# Fitting an antibody to a helical patch of tyrosines and acids

How does an antibody grip a surface where tyrosine rings lie among acidic side chains and exposed backbone? Rings invite nonpolar contact, while polar groups need hydrogen-bond partners to replace the water they lose. This is the problem posed by a largely helical site on a glyoxalase/fosfomycin resistance/dioxygenase domain-containing protein from Cytophagales.

Target sequence: MKLETIVPNLMVEDVRQTINYYHGVLGFDTVSVLPESGDELDWARVKKGNVEIMFQSEDSLKKDIPELRDEEPGGGLTLFIKMTGVNEYYDYLYTSSDVVDHIKDTHYGMREFTIRDVNGYYLTFAEEIS

Starting antibody Fv: VH: QVQLQESGPGLVKPSETLSLTCTVSGFSVDNANWHWVRQAPGKGLEWLGVINSTGITNYNTPFTSRLTISVDTSKNQFSLKLSSVTAADTAVYYCARQDVEGIGHWGQGTLVTVSS VL: EIVLTQSPDFQSVTPKEKVTITCRASQSIETTLHWYQQKPDQSPKLLIKHVSELESGIPSRFSGSGSGTDFTLTINSLEAEDAATYYCQQLYDKPPTFGQGTKLEIK

The two are predicted to dock like this:
């Protein structure tokens, strides 16, 4: 038995708005959507390099997992994303994104920064500086 | 070779709108961040704002009510409009391209004088 | 906003000498500091990014150092063509800001 990968599926209010943000601000590409046509989306998957993230509308996700009925988008989870070129990414992003923790070198050997996305999810981008 | 060229009127009357266009060659406007920076005569550099490849803008705080930056991908151009100008807006205006390596490409600059 | 203060404002220099320009930030900016050169009647030119990373085509006589609040641009063995105004810029927090500039002239 072998686990292959993990892909977060985040609850969001507006999937179209979310993929537009991830494309326009963060430079992710949209890989697939459901339904495949129309303006209102239930689900989408985005990718940048080897990193994939999925988004699902609140209504669709609560239908699939009714135990989530009392939960709201944007809580309880943060994403720690390892990368190369964190200086360049910060320079590129910081004027167009909501930076909540500015780029810094940590005592544990990472250069990192944290943003808050359009839905209130926190993403930390980090590079080893060893 | 990336080239940026500012164009527009060199003289603008007080209270009117300053309008400039940056024409880009060698790269598409939809693959970088595009900045406007100005320099009053004999003074330092002042950042005005930026537009990214998808049209998201950010403006320096003093200009948020007067400044509009836009992009026209069909003409490979981005533009600046600054409303309600005064003599304090007299400056050389530069457009500049930022990629992942930094703000490495600048236009030659165009002097705009605000005078009655 | 983050204020960058350069020193000196002006310096008259002799070719072949070592020149040091400082930039002090009003708060820590880690290593998010760039240096630009601007010759008379020209647009700014990026020299150094992230404190010490030389841009392609910039002579090795230029170097940068520092972190946090105190940064230095060094020209080791000045050339006549280095007569220009030099600006530091921070990209730590919006708005990006520039220092007031340091003008170098040849004696």
């Amino acid at each position: 038995m072998k686990l292959e990968t993990i892909v977060p599926n985040l609850m969001v209010e507006d999937v179209r708005q979310t993929i537009n943000y991830y494309h326009g601000v963060l430079g992710f590409d949209t890989v697939s959507v459901l339904p495949e046509s129309g303006d209102e989306l239930d689900w989408a998957r985005v990718k940048k390099g080897n990193v994939e993230i999925m988004f699902q509308s609140e209504d669709s996700l609560k239908k699939d997992i009714p135990e989530l009925r009392d939960e709201e988008p944007g809580g309880g989870l943060t994403l720690f994303i390892k990368m190369t070129g964190v200086n360049e990414y910060y320079d590129y992003l910081y004027t167009s994104s909501d930076v909540v923790d500015h780029i810094k070198d940590t005592h544990y050997g990472m250069r990192e920064f944290t943003i808050r996305d359009v839905n209130g999810y926190y993403l930390t981008f980090a590079e080893e500086i060893s | 070779q990336v080239q940026l060229q500012e164009s527009g009127p060199g003289l603008v009357k007080p209270s009117e709108t300053l309008s400039l266009t940056c024409t880009v060659s060698g790269f598409s406007v939809d693959n970088a961040n595009w900045h406007w920076v100005r320099q009053a005569p004999g003074k330092g550099l002042e950042w005005l704002g930026v537009i990214n490849s998808t049209g998201i803008t950010n403006y320096n705080t003093p200009f948020t009510s007067r400044l509009t930056i836009s992009v026209d991908t069909s003409k490979n151009q981005f533009s600046l409009k600054l409303s309600s100008v005064t003599a304090a807006d007299t400056a050389v205006y530069y457009c500049a391209r930022q990629d992942v390596e930094g703000i490495g490409h600048w236009g030659q600059g165009t002097l705009v004088t605000v005078s009655s | 906003e983050i204020v960058l203060t350069q020193s000196p404002d002006f310096q008259s220099v002799t070719p072949k000498e070592k020149v040091t320009i400082t930039c002090r930030a009003s708060q820590s900016i880690e290593t998010t500091l760039h240096w630009y050169q601007q010759k008379p009647d020209q647009s700014p030119k990026l020299l150094i990014k992230h404190v010490s990373e030389l841009e392609s085509g910039i002579p090795s006589r230029f170097s940068g150092s520092g972190s946090g609040t105190d940064f230095t641009l060094t020209i080791n063995s000045l050339e006549a063509e280095d007569a220009a105004t030099y600006y530091c810029q921070q990209l730590y927090d919006k708005p990006p800001t520039f220092g007031q500039g340091t003008k170098l002239e040849i004696k």

Every structure and effect described here comes from computational prediction, not from measurement. Antibody residues carry H: for the heavy chain or L: for the light chain, and target residues have no prefix. Numbering is sequential along each chain. Each change is made on the running best, initially the starting design, and compared with it.

## Trial 1: H:D99T

Q: H:Asp99 in CDR-H3 only grazes the target's Tyr92. What happens with threonine here?

A: The change is predicted to strengthen binding and joins the running best. Threonine also only grazes Tyr92, but H:Gln98 now rests against that residue and L:Thr32 against Tyr90. The benefit may be indirect, with a small, neutral, polar residue helping the loop settle.

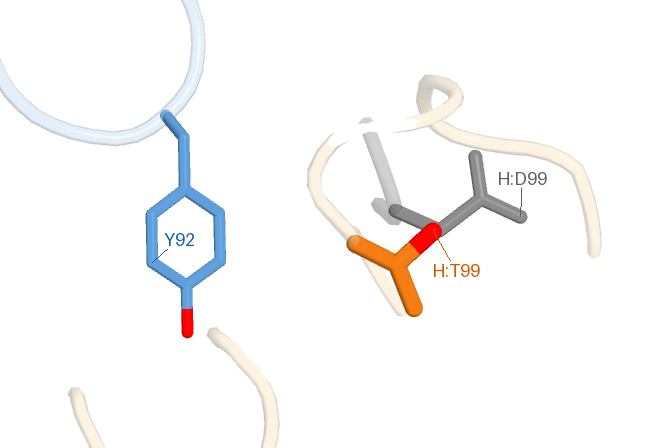
H:D99T beside Tyr92, with the old side chain gray, the new one orange and target residues blue. These views use one predicted model apiece and draw its polar contacts as dashes; the description keeps to bonds found in a majority of the models.

## Trial 2: L:T31I

Q: L:Thr31 in CDR-L1 has marginal contact with Arg111. Does isoleucine make a difference?

A: It is predicted to be tolerated, with no clear gain, so the running best stays. Isoleucine reaches Asn87, and H:Val100 meets Tyr89. Added contact alone is apparently not enough.

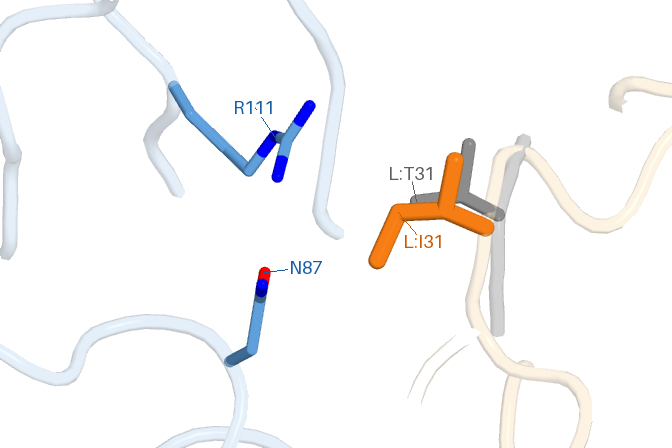
L:T31I with the target's Asn87 and Arg111.

## Trial 3: L:K94N

Q: L:Lys94 in CDR-L3 lies against Tyr94 and Thr95 and hydrogen-bonds to the Ser97 backbone. How does asparagine compare?

A: This variant is predicted to bind more weakly and is set aside. Asparagine still touches Tyr94 and Thr95 but bonds to the backbone of Tyr94 instead of Ser97, and L:Pro96 loses Tyr94. Lysine's reach probably matters.

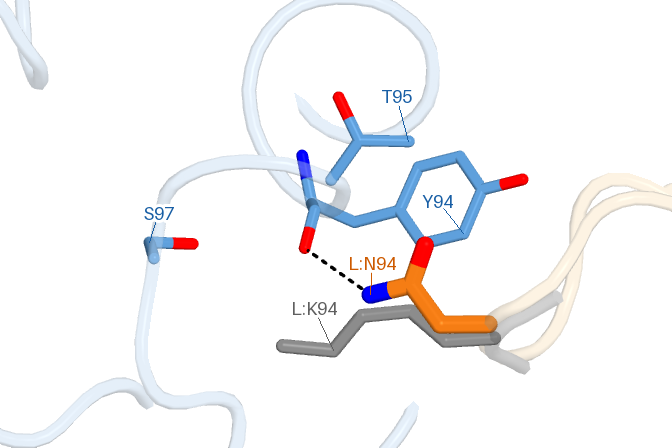
L:K94N with the target's Tyr94, Thr95 and Ser97.

## Trial 4: H:N52H

Q: H:Asn52 in CDR-H2 brushes the helical residues Gly24 and Val25. What does histidine do?

A: The change is computed to be neutral and is not kept. Histidine contacts Gly24 and hydrogen-bonds to its backbone, a gain perhaps offset by the cost of fitting a ring.

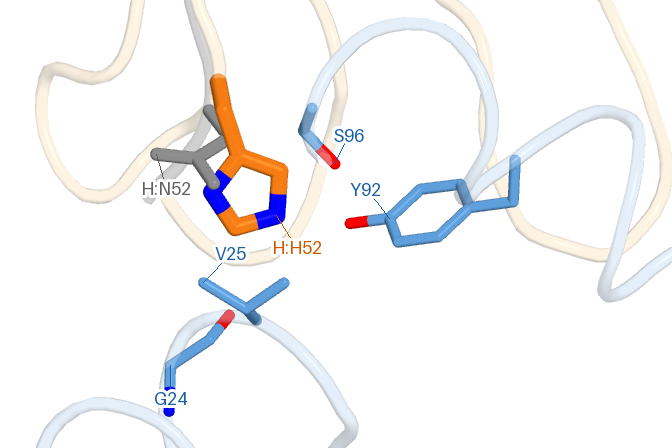
H:N52H with the target's Gly24, Val25, Tyr92 and Ser96.

## Trial 5: L:H50R

Q: L:His50 in CDR-L2 sits against Asn87, Glu88 and Asp91, hydrogen-bonding to the last. How does arginine fare by these acids?

A: It is computed to be unfavorable, so histidine stays. Arginine retains Asn87 but comes near the positive Arg111, and Asp91 loses its bonds to both this position and L:His34. Those losses and charge repulsion likely outweigh new heavy-chain contacts with Gly24 and Glu88.

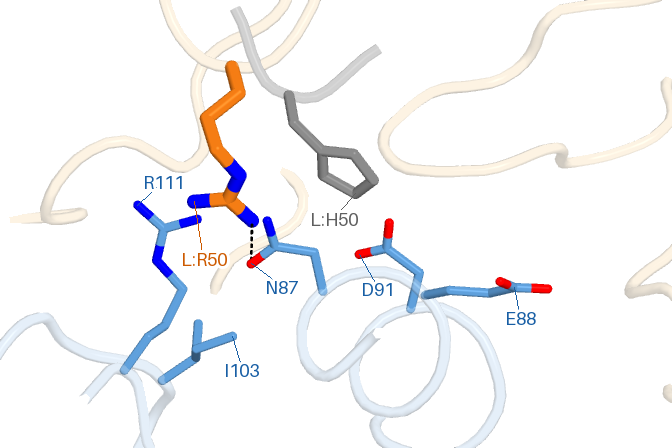
L:H50R with the target's Asn87, Glu88, Asp91 and Arg111.

## Trial 6: L:D93S

Q: L:Asp93 in CDR-L3 touches His102, on a target strand, and hydrogen-bonds to it. What follows from a change to serine?

A: Serine is predicted to be tolerated, with binding about the same, and is not adopted. It only skims Tyr94 and His102, which suggests that the aspartate's bond contributes little overall.

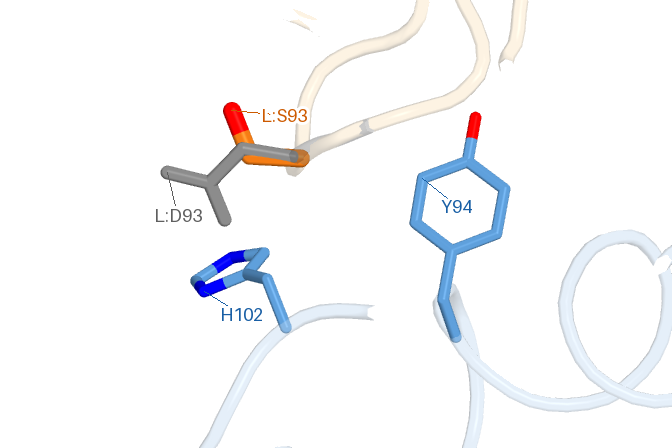
L:D93S with the target's Tyr94 and His102.

## Trial 7: L:Y92H

Q: L:Tyr92 in CDR-L3 leans on His102, while its backbone hydrogen-bonds to Tyr90. What if it becomes histidine?

A: The variant is less likely to bind, by the model, and is dropped. Both interactions persist and hydrogen bonds appear elsewhere, though H:Gln98 loses the target's Tyr92. The contacts do not clearly explain the result.

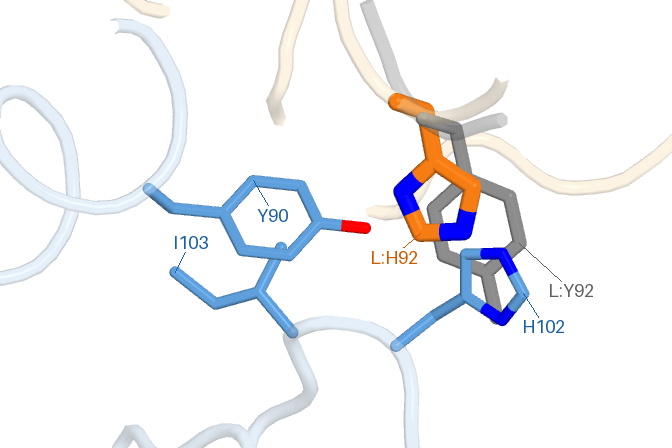
L:Y92H with the target's Tyr90, His102 and Ile103.

## Trial 8: L:H50N

Q: L:His50 touches Asn87 and Glu88 and bonds to Asp91. What is the effect of asparagine, another hydrogen-bond donor?

A: It is predicted to be severely damaging, and histidine remains. Asparagine contacts only Asn87, and L:Pro96 parts from Tyr94. Like arginine, it fails to engage Asp91, so histidine's shape and reach seem suited to that acid.

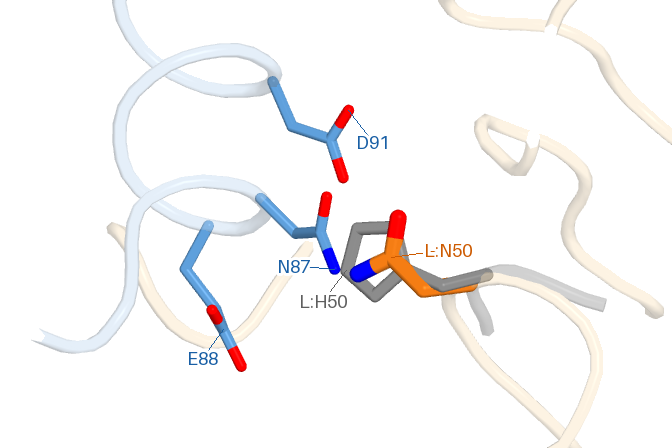
L:H50N with the target's Asn87, Glu88 and Asp91.

## Trial 9: H:N52L

Q: H:Asn52 scarcely reaches Gly24 and Val25. How does nonpolar leucine do in its place?

A: Leucine is predicted to weaken binding and is discarded. It meets Val25 and Ser96, but the target's Tyr92 loses its backbone bond to H:Asn33 and its contact with H:Gln98, while L:His50 leaves Glu88. Leucine's shape may disturb the neighboring fit.

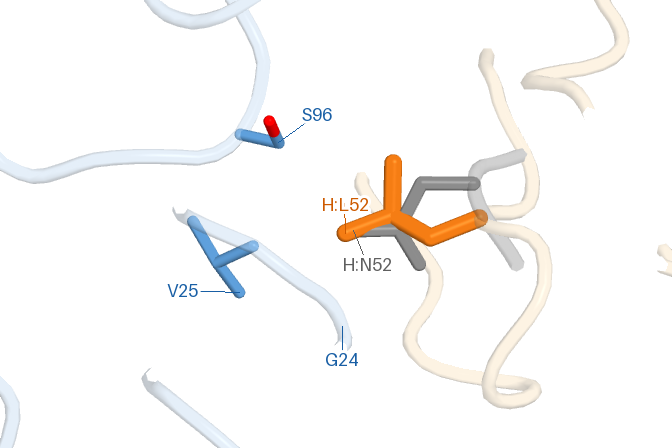
H:N52L with the target's Gly24, Val25 and Ser96.

## Trial 10: H:T99I

Q: H:Thr99 makes glancing contact with the target's Tyr92. What happens with isoleucine, also beta-branched but larger and nonpolar?

A: The design is predicted to bind much more weakly, so threonine stays. Isoleucine finds no stable partner on the target, and contacts vanish between H:Gln98 and Tyr92, L:Thr32 and Tyr90, and L:His50 and Glu88. Threonine's size or hydroxyl may support the loop's shape.

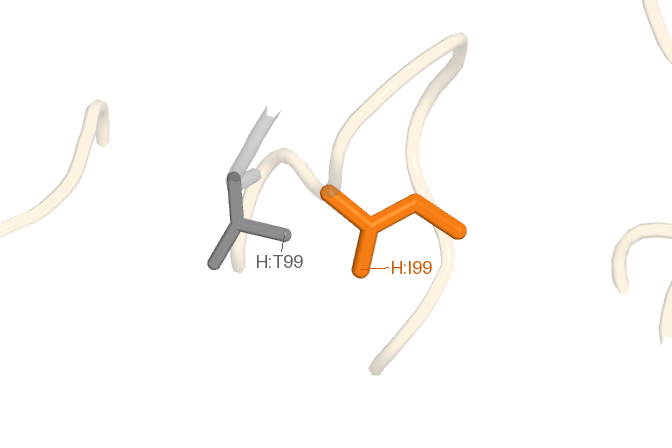
H:T99I, with the old binder laid onto the new pose and no target residue close enough to draw.

## Trial 11: L:Y92R

Q: L:Tyr92 contacts His102 and bonds through its backbone to Tyr90. What does arginine bring?

A: The change is computed to be unfavorable and is left out. Arginine keeps those interactions and adds hydrogen bonds with His102 and Ile103. Elsewhere, L:Glu30 bonds to Asp105 and L:Thr32 loses Tyr90. Since histidine also falls short, tyrosine's broad, neutral ring may matter more than extra bonds.

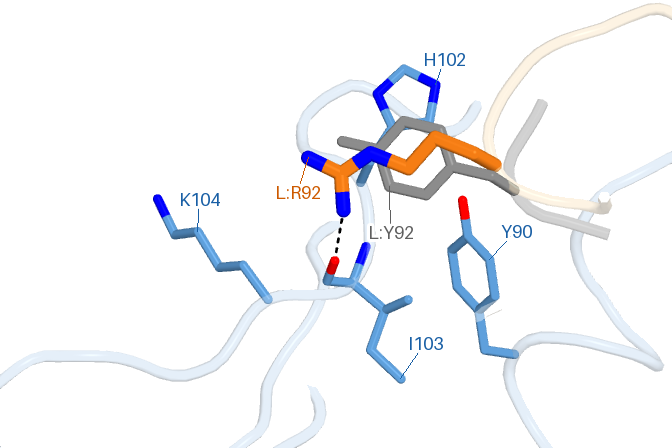
L:Y92R with the target's Tyr90, His102, Ile103 and Lys104.

## Trial 12: H:N52T

Q: H:Asn52 sits at the edge of contact with Gly24 and Val25. How does threonine compare?

A: This variant is predicted to bind far more tightly and becomes the running best. Threonine nestles against both residues. H:Asp30 gains a hydrogen bond to His23, H:Thr54 bonds to the Asn20 backbone, and framework H:Trp47 meets Thr95, although light-chain contacts with Glu88, Tyr90 and Tyr94 lapse. Glycine leaves the helix surface open, and compact threonine plausibly fits it more closely than histidine or leucine can.

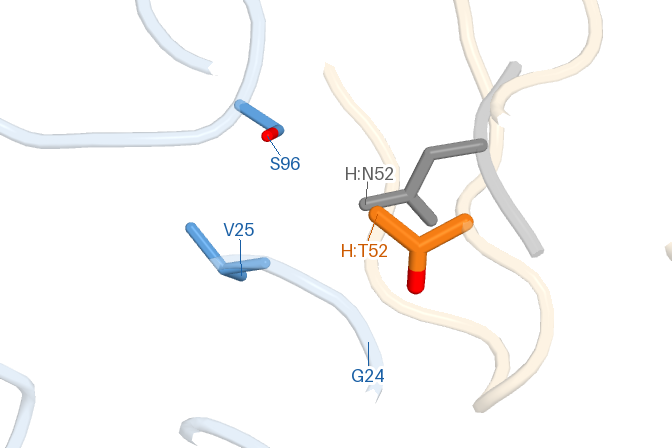
H:N52T with the target's Gly24, Val25 and Ser96.

## Trial 13: L:P96N

Q: L:Pro96 in CDR-L3 now rests on Thr95. What comes of substituting asparagine?

A: The change is computed to be strongly unfavorable, and proline is retained. Asparagine loses Thr95 and hardly reaches Tyr94, though contacts form elsewhere. Proline probably supplies both a nonpolar surface and a restraint on the loop.

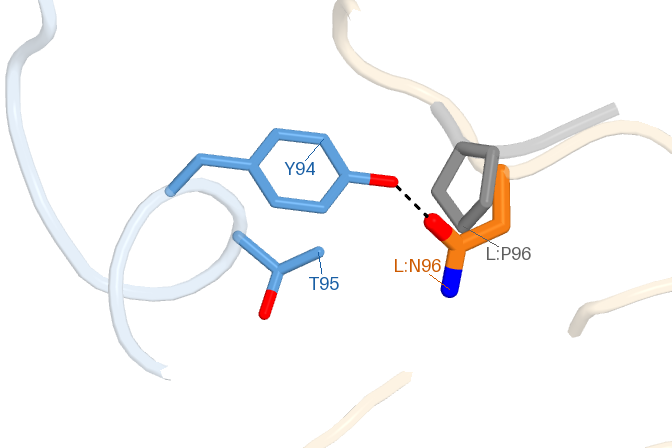
L:P96N with the target's Tyr94 and Thr95.

## Trial 14: H:Q98L

Q: H:Gln98 in CDR-H3 hydrogen-bonds to the Asp91 backbone and touches the target's Tyr92. What happens when leucine replaces it?

A: Leucine is predicted to be advantageous and is carried forward. It lies against Asp91 and Tyr92, and H:His35 gains contact with Thr95. Nonpolar packing on this helix appears to be worth more than the lost bond.

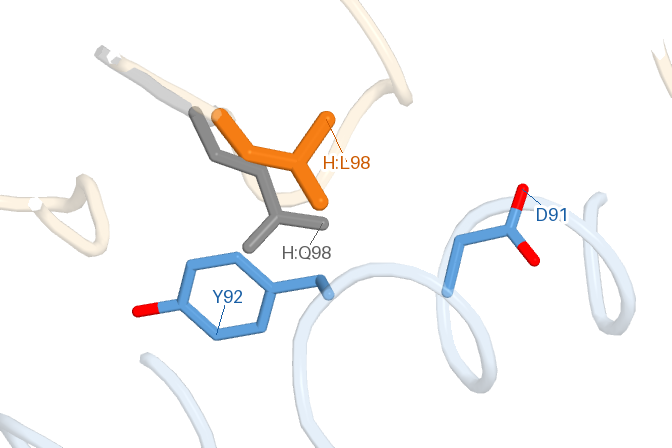
H:Q98L with the target's Asp91 and Tyr92.

## Trial 15: H:H35F

Q: H:His35 in CDR-H1 contacts Thr95. How does phenylalanine fare there?

A: By the model, this variant is less likely to bind, so the running best stands. Phenylalanine makes only faint contact with Thr95, suggesting that the smaller, polar ring fits better.

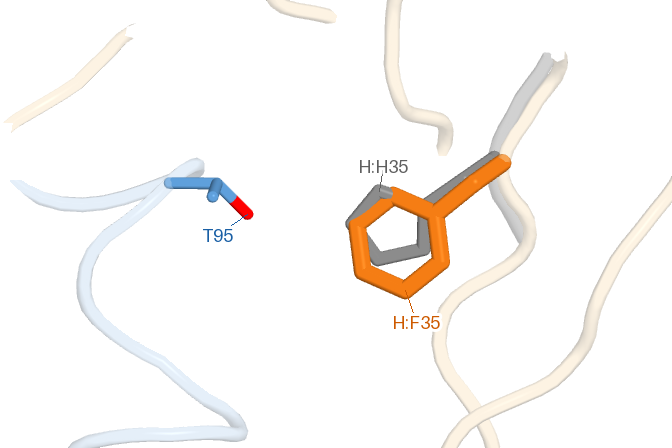
H:H35F with the target's Thr95.

## What this target wants from a binder

The overall best design combines H:N52T, H:Q98L and H:D99T. Its interface is confidently modelled, and it is predicted to bind far more tightly than the start.

Final sequence: VH: QVQLQESGPGLVKPSETLSLTCTVSGFSVDNANWHWVRQAPGKGLEWLGVITSTGITNYNTPFTSRLTISVDTSKNQFSLKLSSVTAADTAVYYCARLTVEGIGHWGQGTLVTVSS VL: EIVLTQSPDFQSVTPKEKVTITCRASQSIETTLHWYQQKPDQSPKLLIKHVSELESGIPSRFSGSGSGTDFTLTINSLEAEDAATYYCQQLYDKPPTFGQGTKLEIK

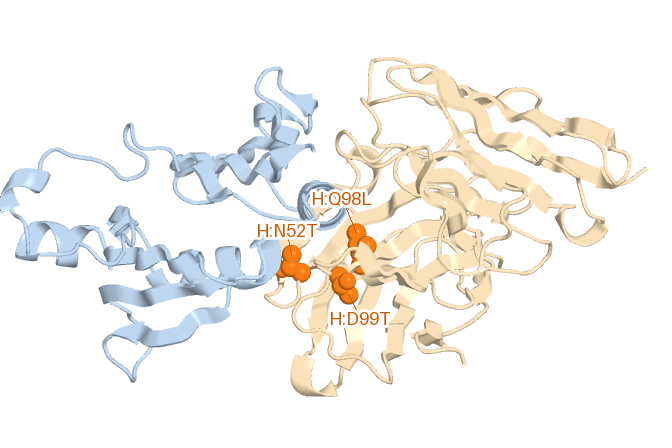
The final complex, with the target pale blue, the binder pale orange and side chains that differ from the start as orange spheres.

On the heavy chain, the predictions favor compact H:Thr52 against Gly24 and Val25, nonpolar H:Leu98 against Asp91 and Tyr92, and small, polar H:Thr99 beside it. On the light chain, they favor L:His50 as a hydrogen-bond partner for Asp91, aromatic L:Tyr92 by His102, and long L:Lys94 reaching the Ser97 backbone. Around Thr95, they prefer the polar ring of H:His35 and the rigid L:Pro96. L:Thr31 and L:Asp93 look more permissive, though each is tested with a single alternative.

The predictions argue against larger nonpolar replacements for H:His35, H:Thr52 or H:Thr99, arginine in place of L:His50 or L:Tyr92, and asparagine in place of L:His50, L:Lys94 or L:Pro96. Overall, they favor side chains matched to the local shape over those that merely add contacts or hydrogen bonds.